# Designing a minibinder against a PrtN family protein

The target was a pyocin activator PrtN family protein from Vibrio.

Target sequence: MSSFSKRVIENKNRKLDISRLTITHHLLMVQFSNRVVISIEEIADTYLGMSAATAKRRAKSGDLPFPVFKMGESAKSPFVVHVDDLASYIDFKCKQAESLWRDFQ

Starting binder sequence: SFENLRKLLHHIAHYIHQKVSEEHKKEAKRLIKRIEKAADGDLKEAEEIVKELMKVAKKEVPVSYEFLKLVLEYLEEQIANN

This is the structural model for those sequences.
């Protein structure tokens, strides 16, 4: 118990990592007015290239490229993504594209 | 890395400069230059710059103010661990 609690606290401190505080993260907070969690349906077109209905279906089956969850227990509660995870996904896609582009130069 | 931090702060400071009233544009621009001149690895200078950016952003750019609180928390942790 004590050893476990100490490790959890230390892991929380190490998760506050500058690599997760990026330009993309700031821009998403600007776009979504400081929201910490963002509905999958509202980002489906812009960031996932799919319809809201498709994004919702993939959220239910775990087929999105980042973790999603429901804030509430109601069946009506929407699937959301943490802004950190969305930012990390965008940054990953950018790095992947840059690597591919560099290989063709 | 410190260079990633510099790029992040530079981005935020330019955004703040764009958004603030004329009253605060000079100070935002001074902070941009201060970010550019900060020595590599100087976490205490970076922390001071973040605090000053927060003062500039608090009233007029609340999104950046809140984001900078996260950056400040990170820097304080890094400084304390050294």
């Amino acid at each position: 118990m004590s050893s476990f609690s100490k490790r959890v606290i230390e892991n929380k401190n190490r998760k506050l990592d500058i690599s997760r505080l990026t330009i993309t993260h700031h821009l998403l907070m600007v776009q979504f007015s400081n929201r910490v969690v963002i509905s999958i349906e509202e980002i489906a077109d812009t960031y996932l290239g799919m319809s809201a209905a498709t994004a919702k279906r993939r959220a239910k089956s775990g087929d999105l490229p980042f973790p999603v969850f429901k804030m509430g227990e109601s069946a009506k509660s929407p699937f959301v993504v943490h802004v950190d995870d969305l930012a990390s996904y965008i940054d990953f896609k950018c790095k992947q594209a840059e690597s591919l582009w560099r290989d063709f130069q | 890395s410190f260079e990633n931090l510099r790029k992040l702060l530079h981005h935020i400071a330019h955004y703040i400069h764009q958004k603030v009233s004329e009253e605060h544009k000079k100070e935002a621009k001074r902070l941009i230059k201060r970010i550019e001149k900060a020595a590599d690895g100087d976490l205490k200078e970076a922390e001071e710059i973040v605090k000053e950016l927060m003062k500039v952003a608090k009233k007029e750019v609340p999104v950046s103010y809140e984001f900078l609180k996260l950056v400040l928390e990170y820097l304080e942790e890094q400084i304390a661990n050294n």

All structures and effects on binding described here were computed, and none has been tested by experiment.

## Binder helices 1 and 4

Applied to the starting binder, isoleucine 12 to valine, leucine 70 to tyrosine and glutamate 77 to phenylalanine were together predicted to favor binding. Val12 kept the old contact with target His26. Leu70 had rested on target Leu21, whereas Tyr70 packed against target Arg20 and Met29 and hydrogen-bonded to the arginine. Glu77 had only grazed target Leu16, but Phe77 spread across Ile9, Glu10, Asn11, Arg14 and Leu16 of the target's strands, where a ring can plausibly bury more nonpolar surface than a carboxylate.

Nearby, binder Tyr74 gained target Ile9 and Leu21, and binder Asn81 reached target Asn11, while binder Phe67 lost Leu21. No substitution could be credited alone, and all three were carried forward in the parent, the best design so far.

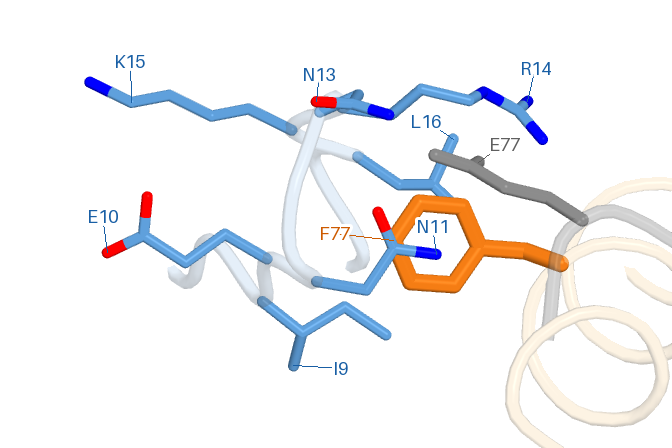
Glutamate 77 to phenylalanine is shown with the old side chain in gray, the new one in orange and target residues, including Ile9, Asn11, Arg14 and Leu16, in blue. These views use one predicted model apiece and draw its polar contacts as dashes; the discussion ignores those that don't recur across predictions.

As a variant of this parent, the mutant with tyrosine 15 to lysine and glutamate 73 to leucine was predicted to be a far weaker binder. It could not be placed reliably on the target. Tyr15 had covered target His26 and Val30, and Glu73 had lain against target Leu16. Lysine may have suited that first patch poorly, or the leucine may have been responsible. The parent was kept.

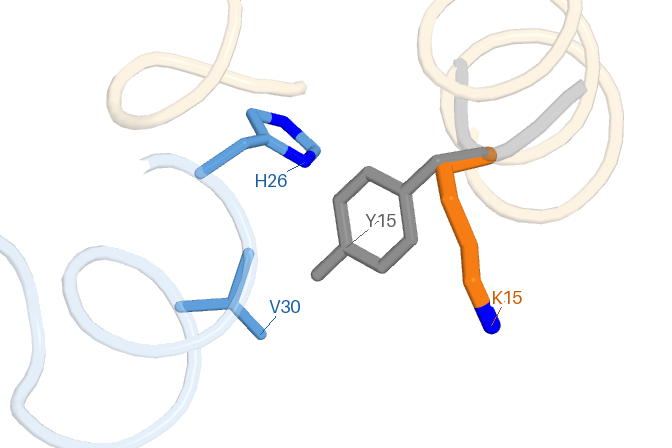
Tyrosine 15 to lysine is shown near target His26 and Val30, with the mutant laid onto the parent's pose.

The mutant combining glutamate 66 to methionine, phenylalanine 67 to tryptophan and glutamate 73 to methionine was expected to bind much worse, and its position was uncertain. Glu66 had only brushed target Met29 and Asn34, but Phe67 had sat against His25, His26 and Met29 of the target helix. Tryptophan may have been too bulky there, although two charges, including the one beside target Leu16, were removed as well.

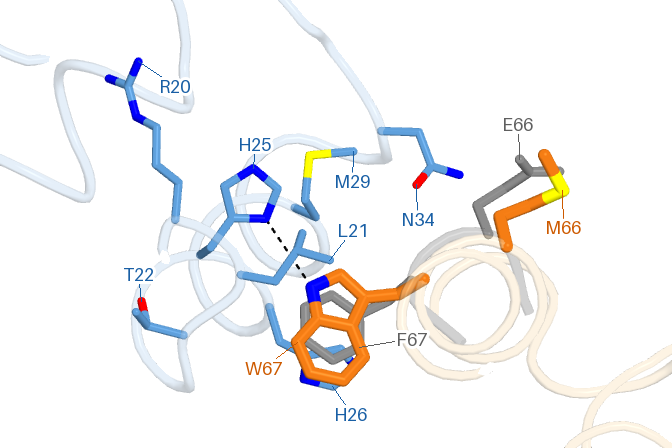
Phenylalanine 67 to tryptophan and glutamate 66 to methionine are shown near target His25, His26, Met29 and Asn34.

Phenylalanine 67 to alanine with glutamate 73 to histidine was a large predicted loss for binding, again without a dependable model of the complex. Alanine would leave the ring's space against the target helix mostly empty. Larger and smaller residues had now both fared badly at 67, suggesting a close fit, but each mutant had also replaced Glu73.

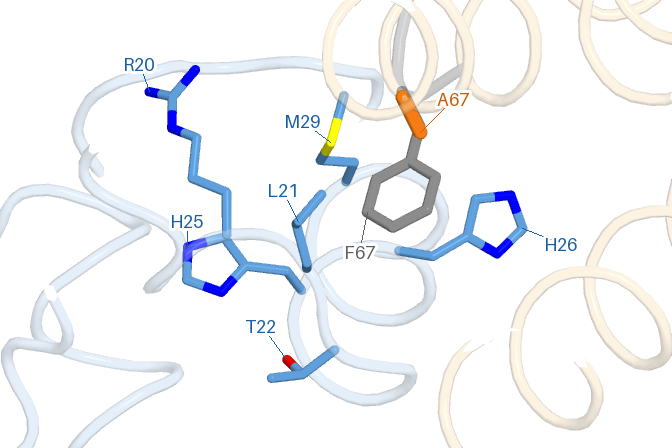
Phenylalanine 67 to alanine is shown near target His25, His26 and Met29, with the mutant superimposed on the parent's pose.

## The target's strands and helix

Against the target, tyrosine 74 to phenylalanine, phenylalanine 77 to isoleucine and glutamine 78 to arginine made for a worse predicted binder. Phe74 kept target Ile18 and Leu21 but let go of Ile9 and Leu16. Ile77 retained only target Leu16 from the ring's broad footprint, and Arg78 found no stable partner where Gln78 had skimmed target Ile9.

Binder Val71 picked up target Leu21, but binder Tyr70 lost target Met29 and binder Asn81 lost target Asn11. The retreat from the strands probably explained the decline, and the parent stayed unchanged.

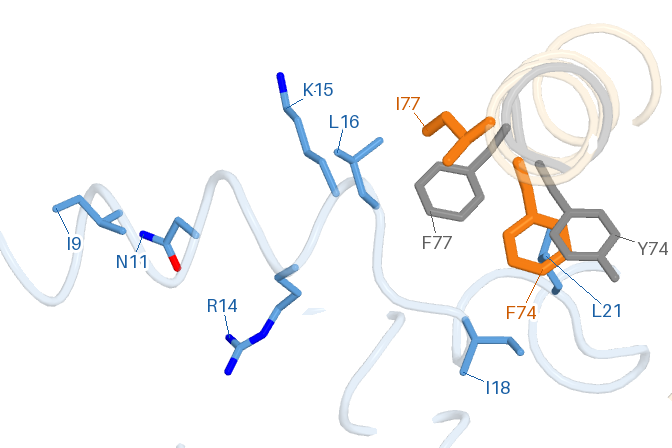
Phenylalanine 77 to isoleucine and tyrosine 74 to phenylalanine are shown with target Ile9, Asn11, Arg14, Leu16, Ile18 and Leu21.

Applied to the parent, tyrosine 15 to threonine, glutamate 73 to methionine and phenylalanine 77 to valine were computed to strongly disfavor binding. No trustworthy arrangement emerged. Valine was probably too short to span the target's strands as Phe77 had, but the changes facing target His26, Val30 and Leu16 could not be separated from that effect.

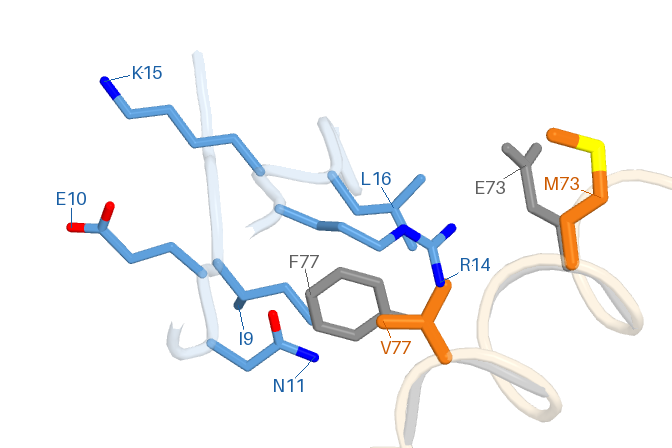
Phenylalanine 77 to valine and glutamate 73 to methionine are shown near target Ile9, Arg14 and Leu16, with the mutant laid onto the parent's pose.

The mutant with tyrosine 15 to threonine and valine 63 to proline was predicted to be a stronger binder than the parent. Thr15 kept target His26 but gave up Val30. Val63 had touched target Met29 and Val30, and Pro63 extended that contact to Ser33 and Asn34 in the following loop. Proline is often tolerated near the start of a helix, and its compact ring may have seated this end of helix 4 more closely. Binder Phe67 meanwhile exchanged target His25 for Leu21.

Both substitutions entered the new parent. Threonine 15 was evidently acceptable here, which pointed to the changes at 73 and 77 as the likelier trouble in the preceding mutant.

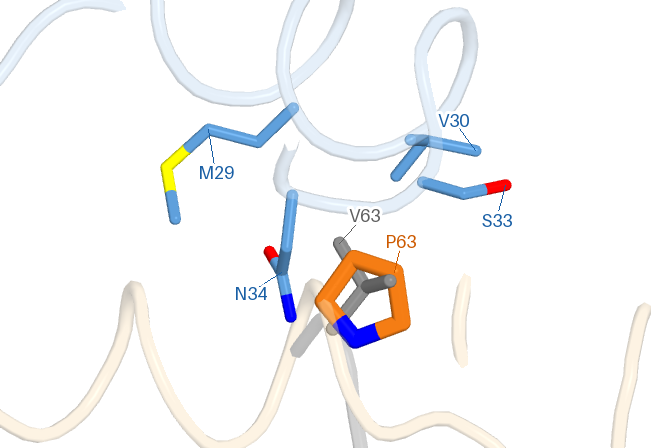
Valine 63 to proline is shown with target Met29, Val30, Ser33 and Asn34.

## Around the target's Leu21 loop

The mutant carrying leucine 8 to phenylalanine, phenylalanine 67 to threonine and tyrosine 74 to arginine was predicted to bind far worse than the new parent, with no well-defined placement. All three original residues had touched target Leu21, with Leu8 also covering target Thr22 and Ile23. Adding bulk on one side of this nonpolar cluster and polar groups on the other could have disrupted it.

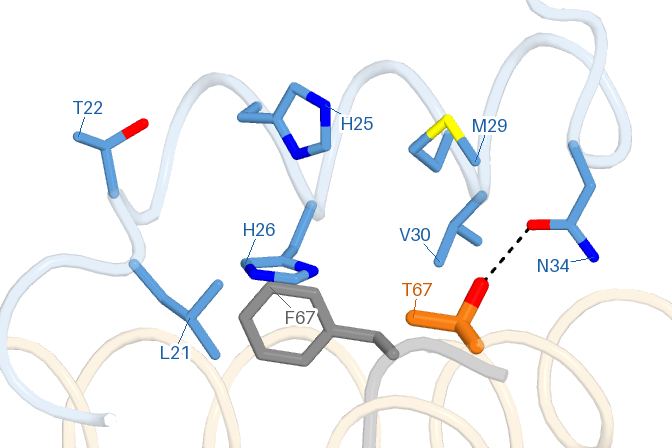
Phenylalanine 67 to threonine is shown near target Leu21, His26 and Met29.

Glutamate 66 to asparagine with tyrosine 74 to phenylalanine was a large loss for modeled binding. Asn66 hydrogen-bonded to target Asn34, against which Glu66 had packed. Phe74 held target Leu16, Ile18 and Leu21 but lost Ile9, while binder Phe77 lost target Asn11 and Arg14, and binder Asn81 also left Asn11. Both mutants with Phe74 had now loosened at the strands, hinting that the tyrosine hydroxyl helped position this end of the binder. The new hydrogen bond was not enough to compensate.

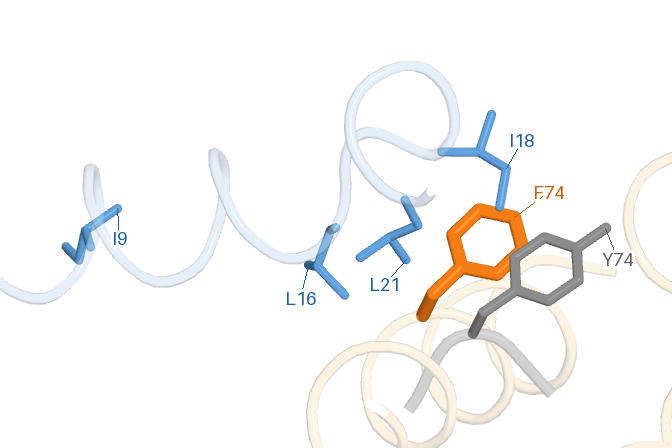
Tyrosine 74 to phenylalanine is shown with target Ile9, Leu16, Ile18 and Leu21.

Leucine 8 to tyrosine, threonine 15 back to tyrosine and glutamate 73 to aspartate made for a much worse binder in the predictions, and the binding mode was unresolved. Tyr15 had been accommodated beside target His26 in earlier designs, so suspicion fell more on the others. A ring at 8 might crowd target Leu21, Thr22 and Ile23, and the shorter aspartate might not reach target Leu16.

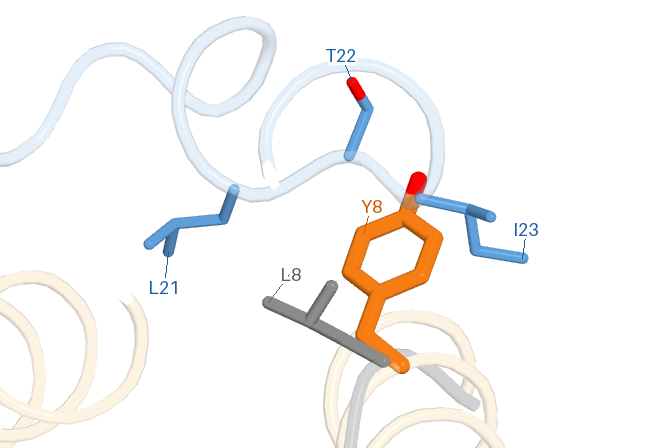
Leucine 8 to tyrosine is shown near target Leu21, Thr22 and Ile23.

## From the target's His26 to its strands

Applied to the parent, valine 12 to leucine, proline 63 to leucine and tyrosine 70 to histidine were expected to disfavor binding sharply. The complex could not be modeled with confidence. The leucines added bulk where small residues had met target His26 and the end of the target helix. Histidine, being shorter than tyrosine, might also have missed the hydrogen bond to target Arg20.

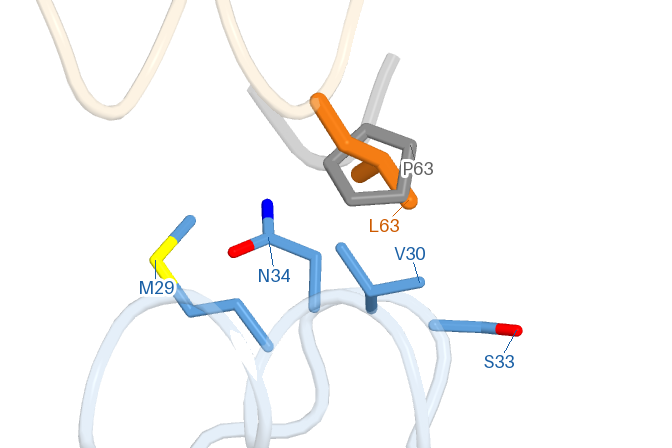
Proline 63 to leucine is shown near target Met29, Val30, Ser33 and Asn34.

With leucine 8 to glutamine, phenylalanine 77 to leucine and glutamine 78 to glutamate, the mutant was a far weaker predicted binder and had no convincing position. Glutamine put a polar amide beside target Leu21 and Ile23, while leucine removed the ring that had covered target Ile9, Asn11, Arg14, Lys15 and Leu16. Either seemed a likelier cause than the change at 78, which had scarcely met the target.

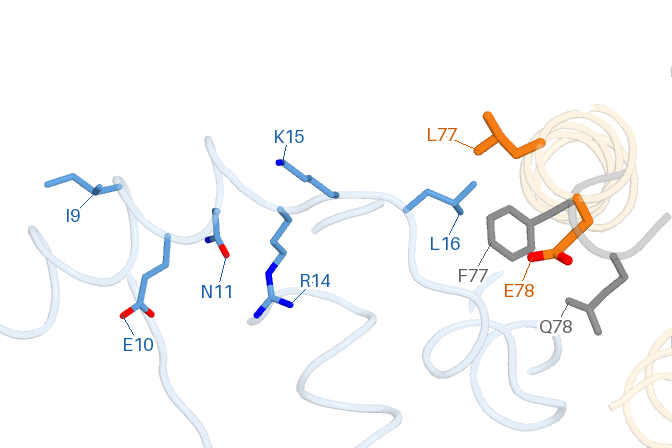
Phenylalanine 77 to leucine and glutamine 78 to glutamate are shown near target Ile9, Asn11, Arg14 and Leu16.

The mutant with lysine 19 to glutamine and phenylalanine 77 to tyrosine was computed to bind much worse. Lys19 had packed against target Val30, which Gln19 only grazed. Tyr77 made no lasting contact with the target, binder Tyr74 lost target Ile9 and Leu16, and binder Asn81 lost target Asn11. The added hydroxyl may have been hard to fit or bury against the strands, suggesting that an aromatic ring alone was insufficient.

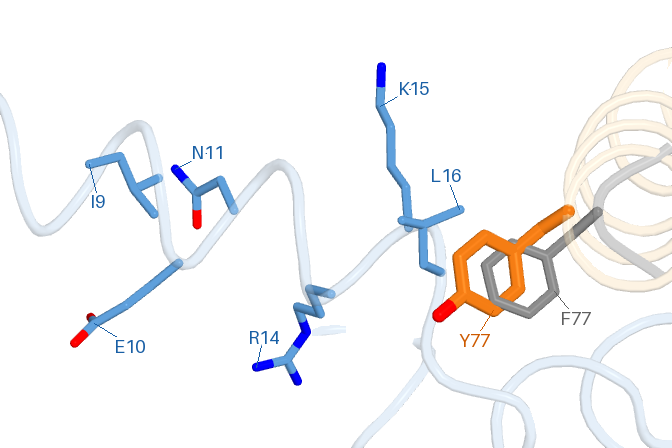
Phenylalanine 77 to tyrosine is shown with target Ile9, Asn11, Arg14, Lys15 and Leu16.

Histidine 11 to phenylalanine, glutamate 66 to lysine and tyrosine 74 to lysine together were a heavy predicted loss for binding, leaving the binder's placement in doubt. His11 had packed against target Ile23, His26 and Leu27 and hydrogen-bonded to His26, a bond that a phenyl ring cannot make. The lysines reversed the charge beside target Asn34 and brought a charge to the greasy patch under binder Tyr74. Any of these could have contributed.

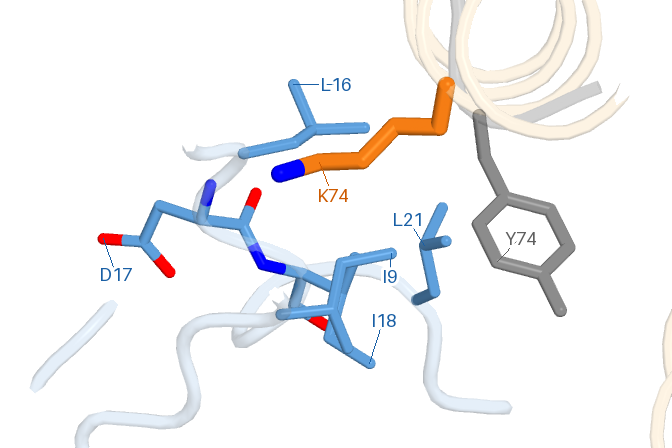
Tyrosine 74 to lysine is shown near target Ile9, Leu16, Ile18 and Leu21, with the mutant superimposed on the parent's pose.

Valine 12 to tyrosine, tyrosine 74 to isoleucine and phenylalanine 77 to tryptophan made for a far worse predicted binder, with no reliable docking. The larger rings may have crowded target His26 and the strands, while isoleucine offered less reach across target Ile9, Leu16, Ile18 and Leu21. Shape seemed to matter as well as hydrophobicity.

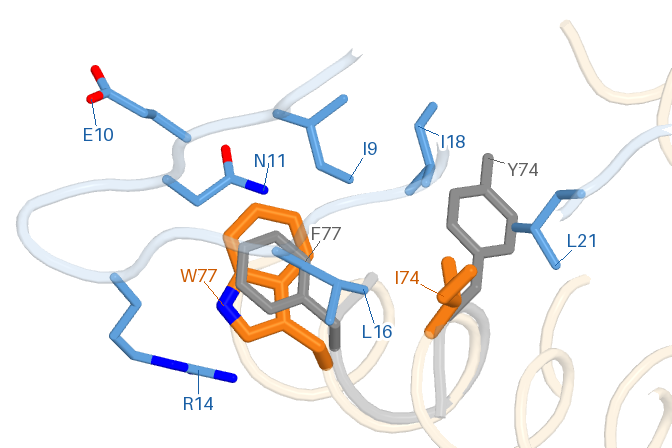
Phenylalanine 77 to tryptophan and tyrosine 74 to isoleucine are shown near target Ile9, Arg14, Leu16 and Ile18, with the mutant laid onto the parent's pose.

## The target's Leu16, Ile18 and Leu21

Applied to the parent, leucine 8 to serine and glutamate 73 to aspartate were predicted to strongly disfavor binding. The model settled on no clear complex. Both shortened a contacting side chain, so packing against target Leu21, Thr22 and Ile23, against target Leu16, or against both may have been lost.

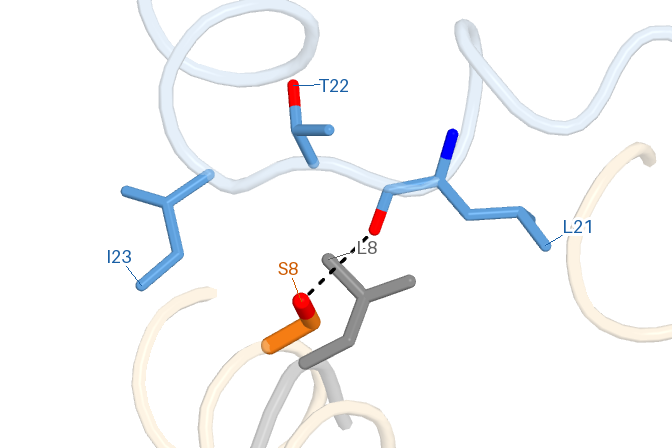
Leucine 8 to serine is shown near target Leu21, Thr22 and Ile23.

The mutant with proline 62 to phenylalanine, tyrosine 74 to phenylalanine and alanine 80 to isoleucine was expected to be a much weaker binder, and its orientation was uncertain. Pro62 and Ala80 had only skimmed target Asn34 and Arg14, respectively, so their old contacts explained little. Phe74 again accompanied a decline, although losing a proline near the start of helix 4 could also have altered the backbone.

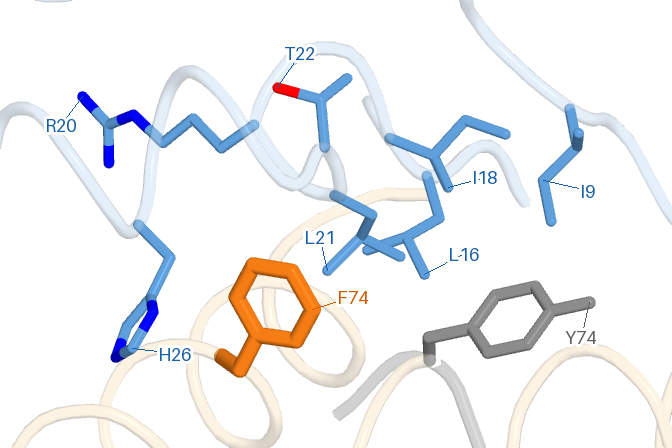
Tyrosine 74 to phenylalanine is shown near target Ile9, Leu16, Ile18 and Leu21, with the mutant superimposed on the parent's pose.

The mutant with tyrosine 74 to lysine and phenylalanine 77 to leucine was predicted to bind far worse. Lys74 still lay along target Leu16, Ile18 and Leu21 and hydrogen-bonded to the backbone of target Lys15, but it lost Ile9. Leu77 touched only target Leu16.

Binder Phe67, Tyr70 and Leu75 gained target His25, Leu21 and Ile18, respectively. However, binder Pro63 left target Met29, and Tyr70 lost both its packing and its hydrogen bond with target Arg20. The new contacts apparently could not make up for those losses and the reduced coverage of the strands, and the parent was retained.

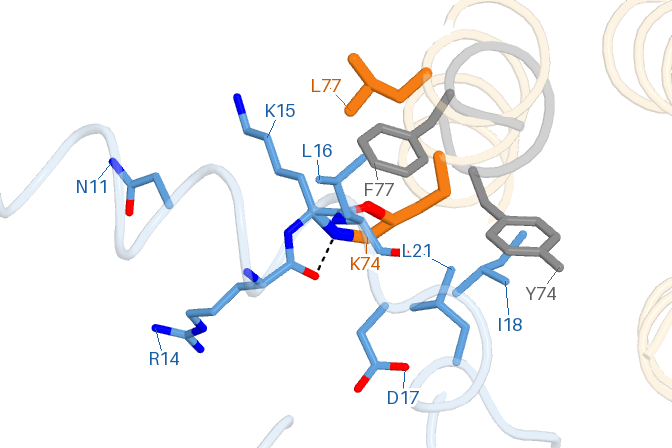
Tyrosine 74 to lysine and phenylalanine 77 to leucine are shown with target Arg14, Lys15, Leu16, Ile18 and Leu21.

## What the target favored

The best design carried isoleucine 12 to valine, tyrosine 15 to threonine, valine 63 to proline, leucine 70 to tyrosine and glutamate 77 to phenylalanine. It was predicted to bind far better than the starting design, through a confidently modeled interface.

Final binder sequence: SFENLRKLLHHVAHTIHQKVSEEHKKEAKRLIKRIEKAADGDLKEAEEIVKELMKVAKKEVPPSYEFLKYVLEYLEFQIANN

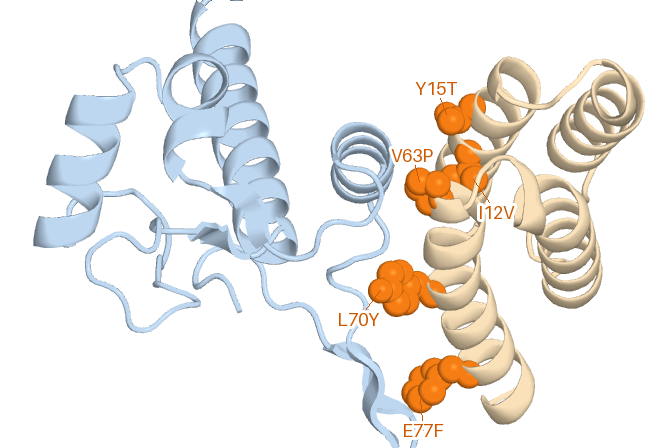
The final complex is shown with the target in pale blue, the binder in pale orange and the side chains that differ from the start as orange spheres.

Every mutant changed several residues, so preferences at single positions remained inferences. At the target's strands, the predictions favored binder Phe77 lying over Ile9, Asn11, Arg14, Lys15 and Leu16, with binder Tyr74 bridging to target Ile18 and Leu21. In the final model, binder Asn81 added packing against target Asn11 and a hydrogen bond to target Arg14.

Around the target's Leu21 loop and helix, they favored a medium aliphatic residue, binder Leu8, and a phenyl ring, binder Phe67, alongside binder Tyr70 hydrogen-bonded to target Arg20. Target His26 took hydrogen bonds from binder His11 and Ser64 and packing from the small Val12 and Thr15. Compact binder Pro63 suited the end of the target helix, with binder Lys19 against target Val30 and binder Glu66 against target Asn34.

The predictions argued against replacing binder Leu8, Phe67, Glu73, Tyr74 or Phe77, since every mutant that altered one of these residues fared worse, even when the change was as small as a hydroxyl. They also discouraged bulky residues at binder positions 12 and 63, and trading broad coverage of the target's strands for an isolated hydrogen bond.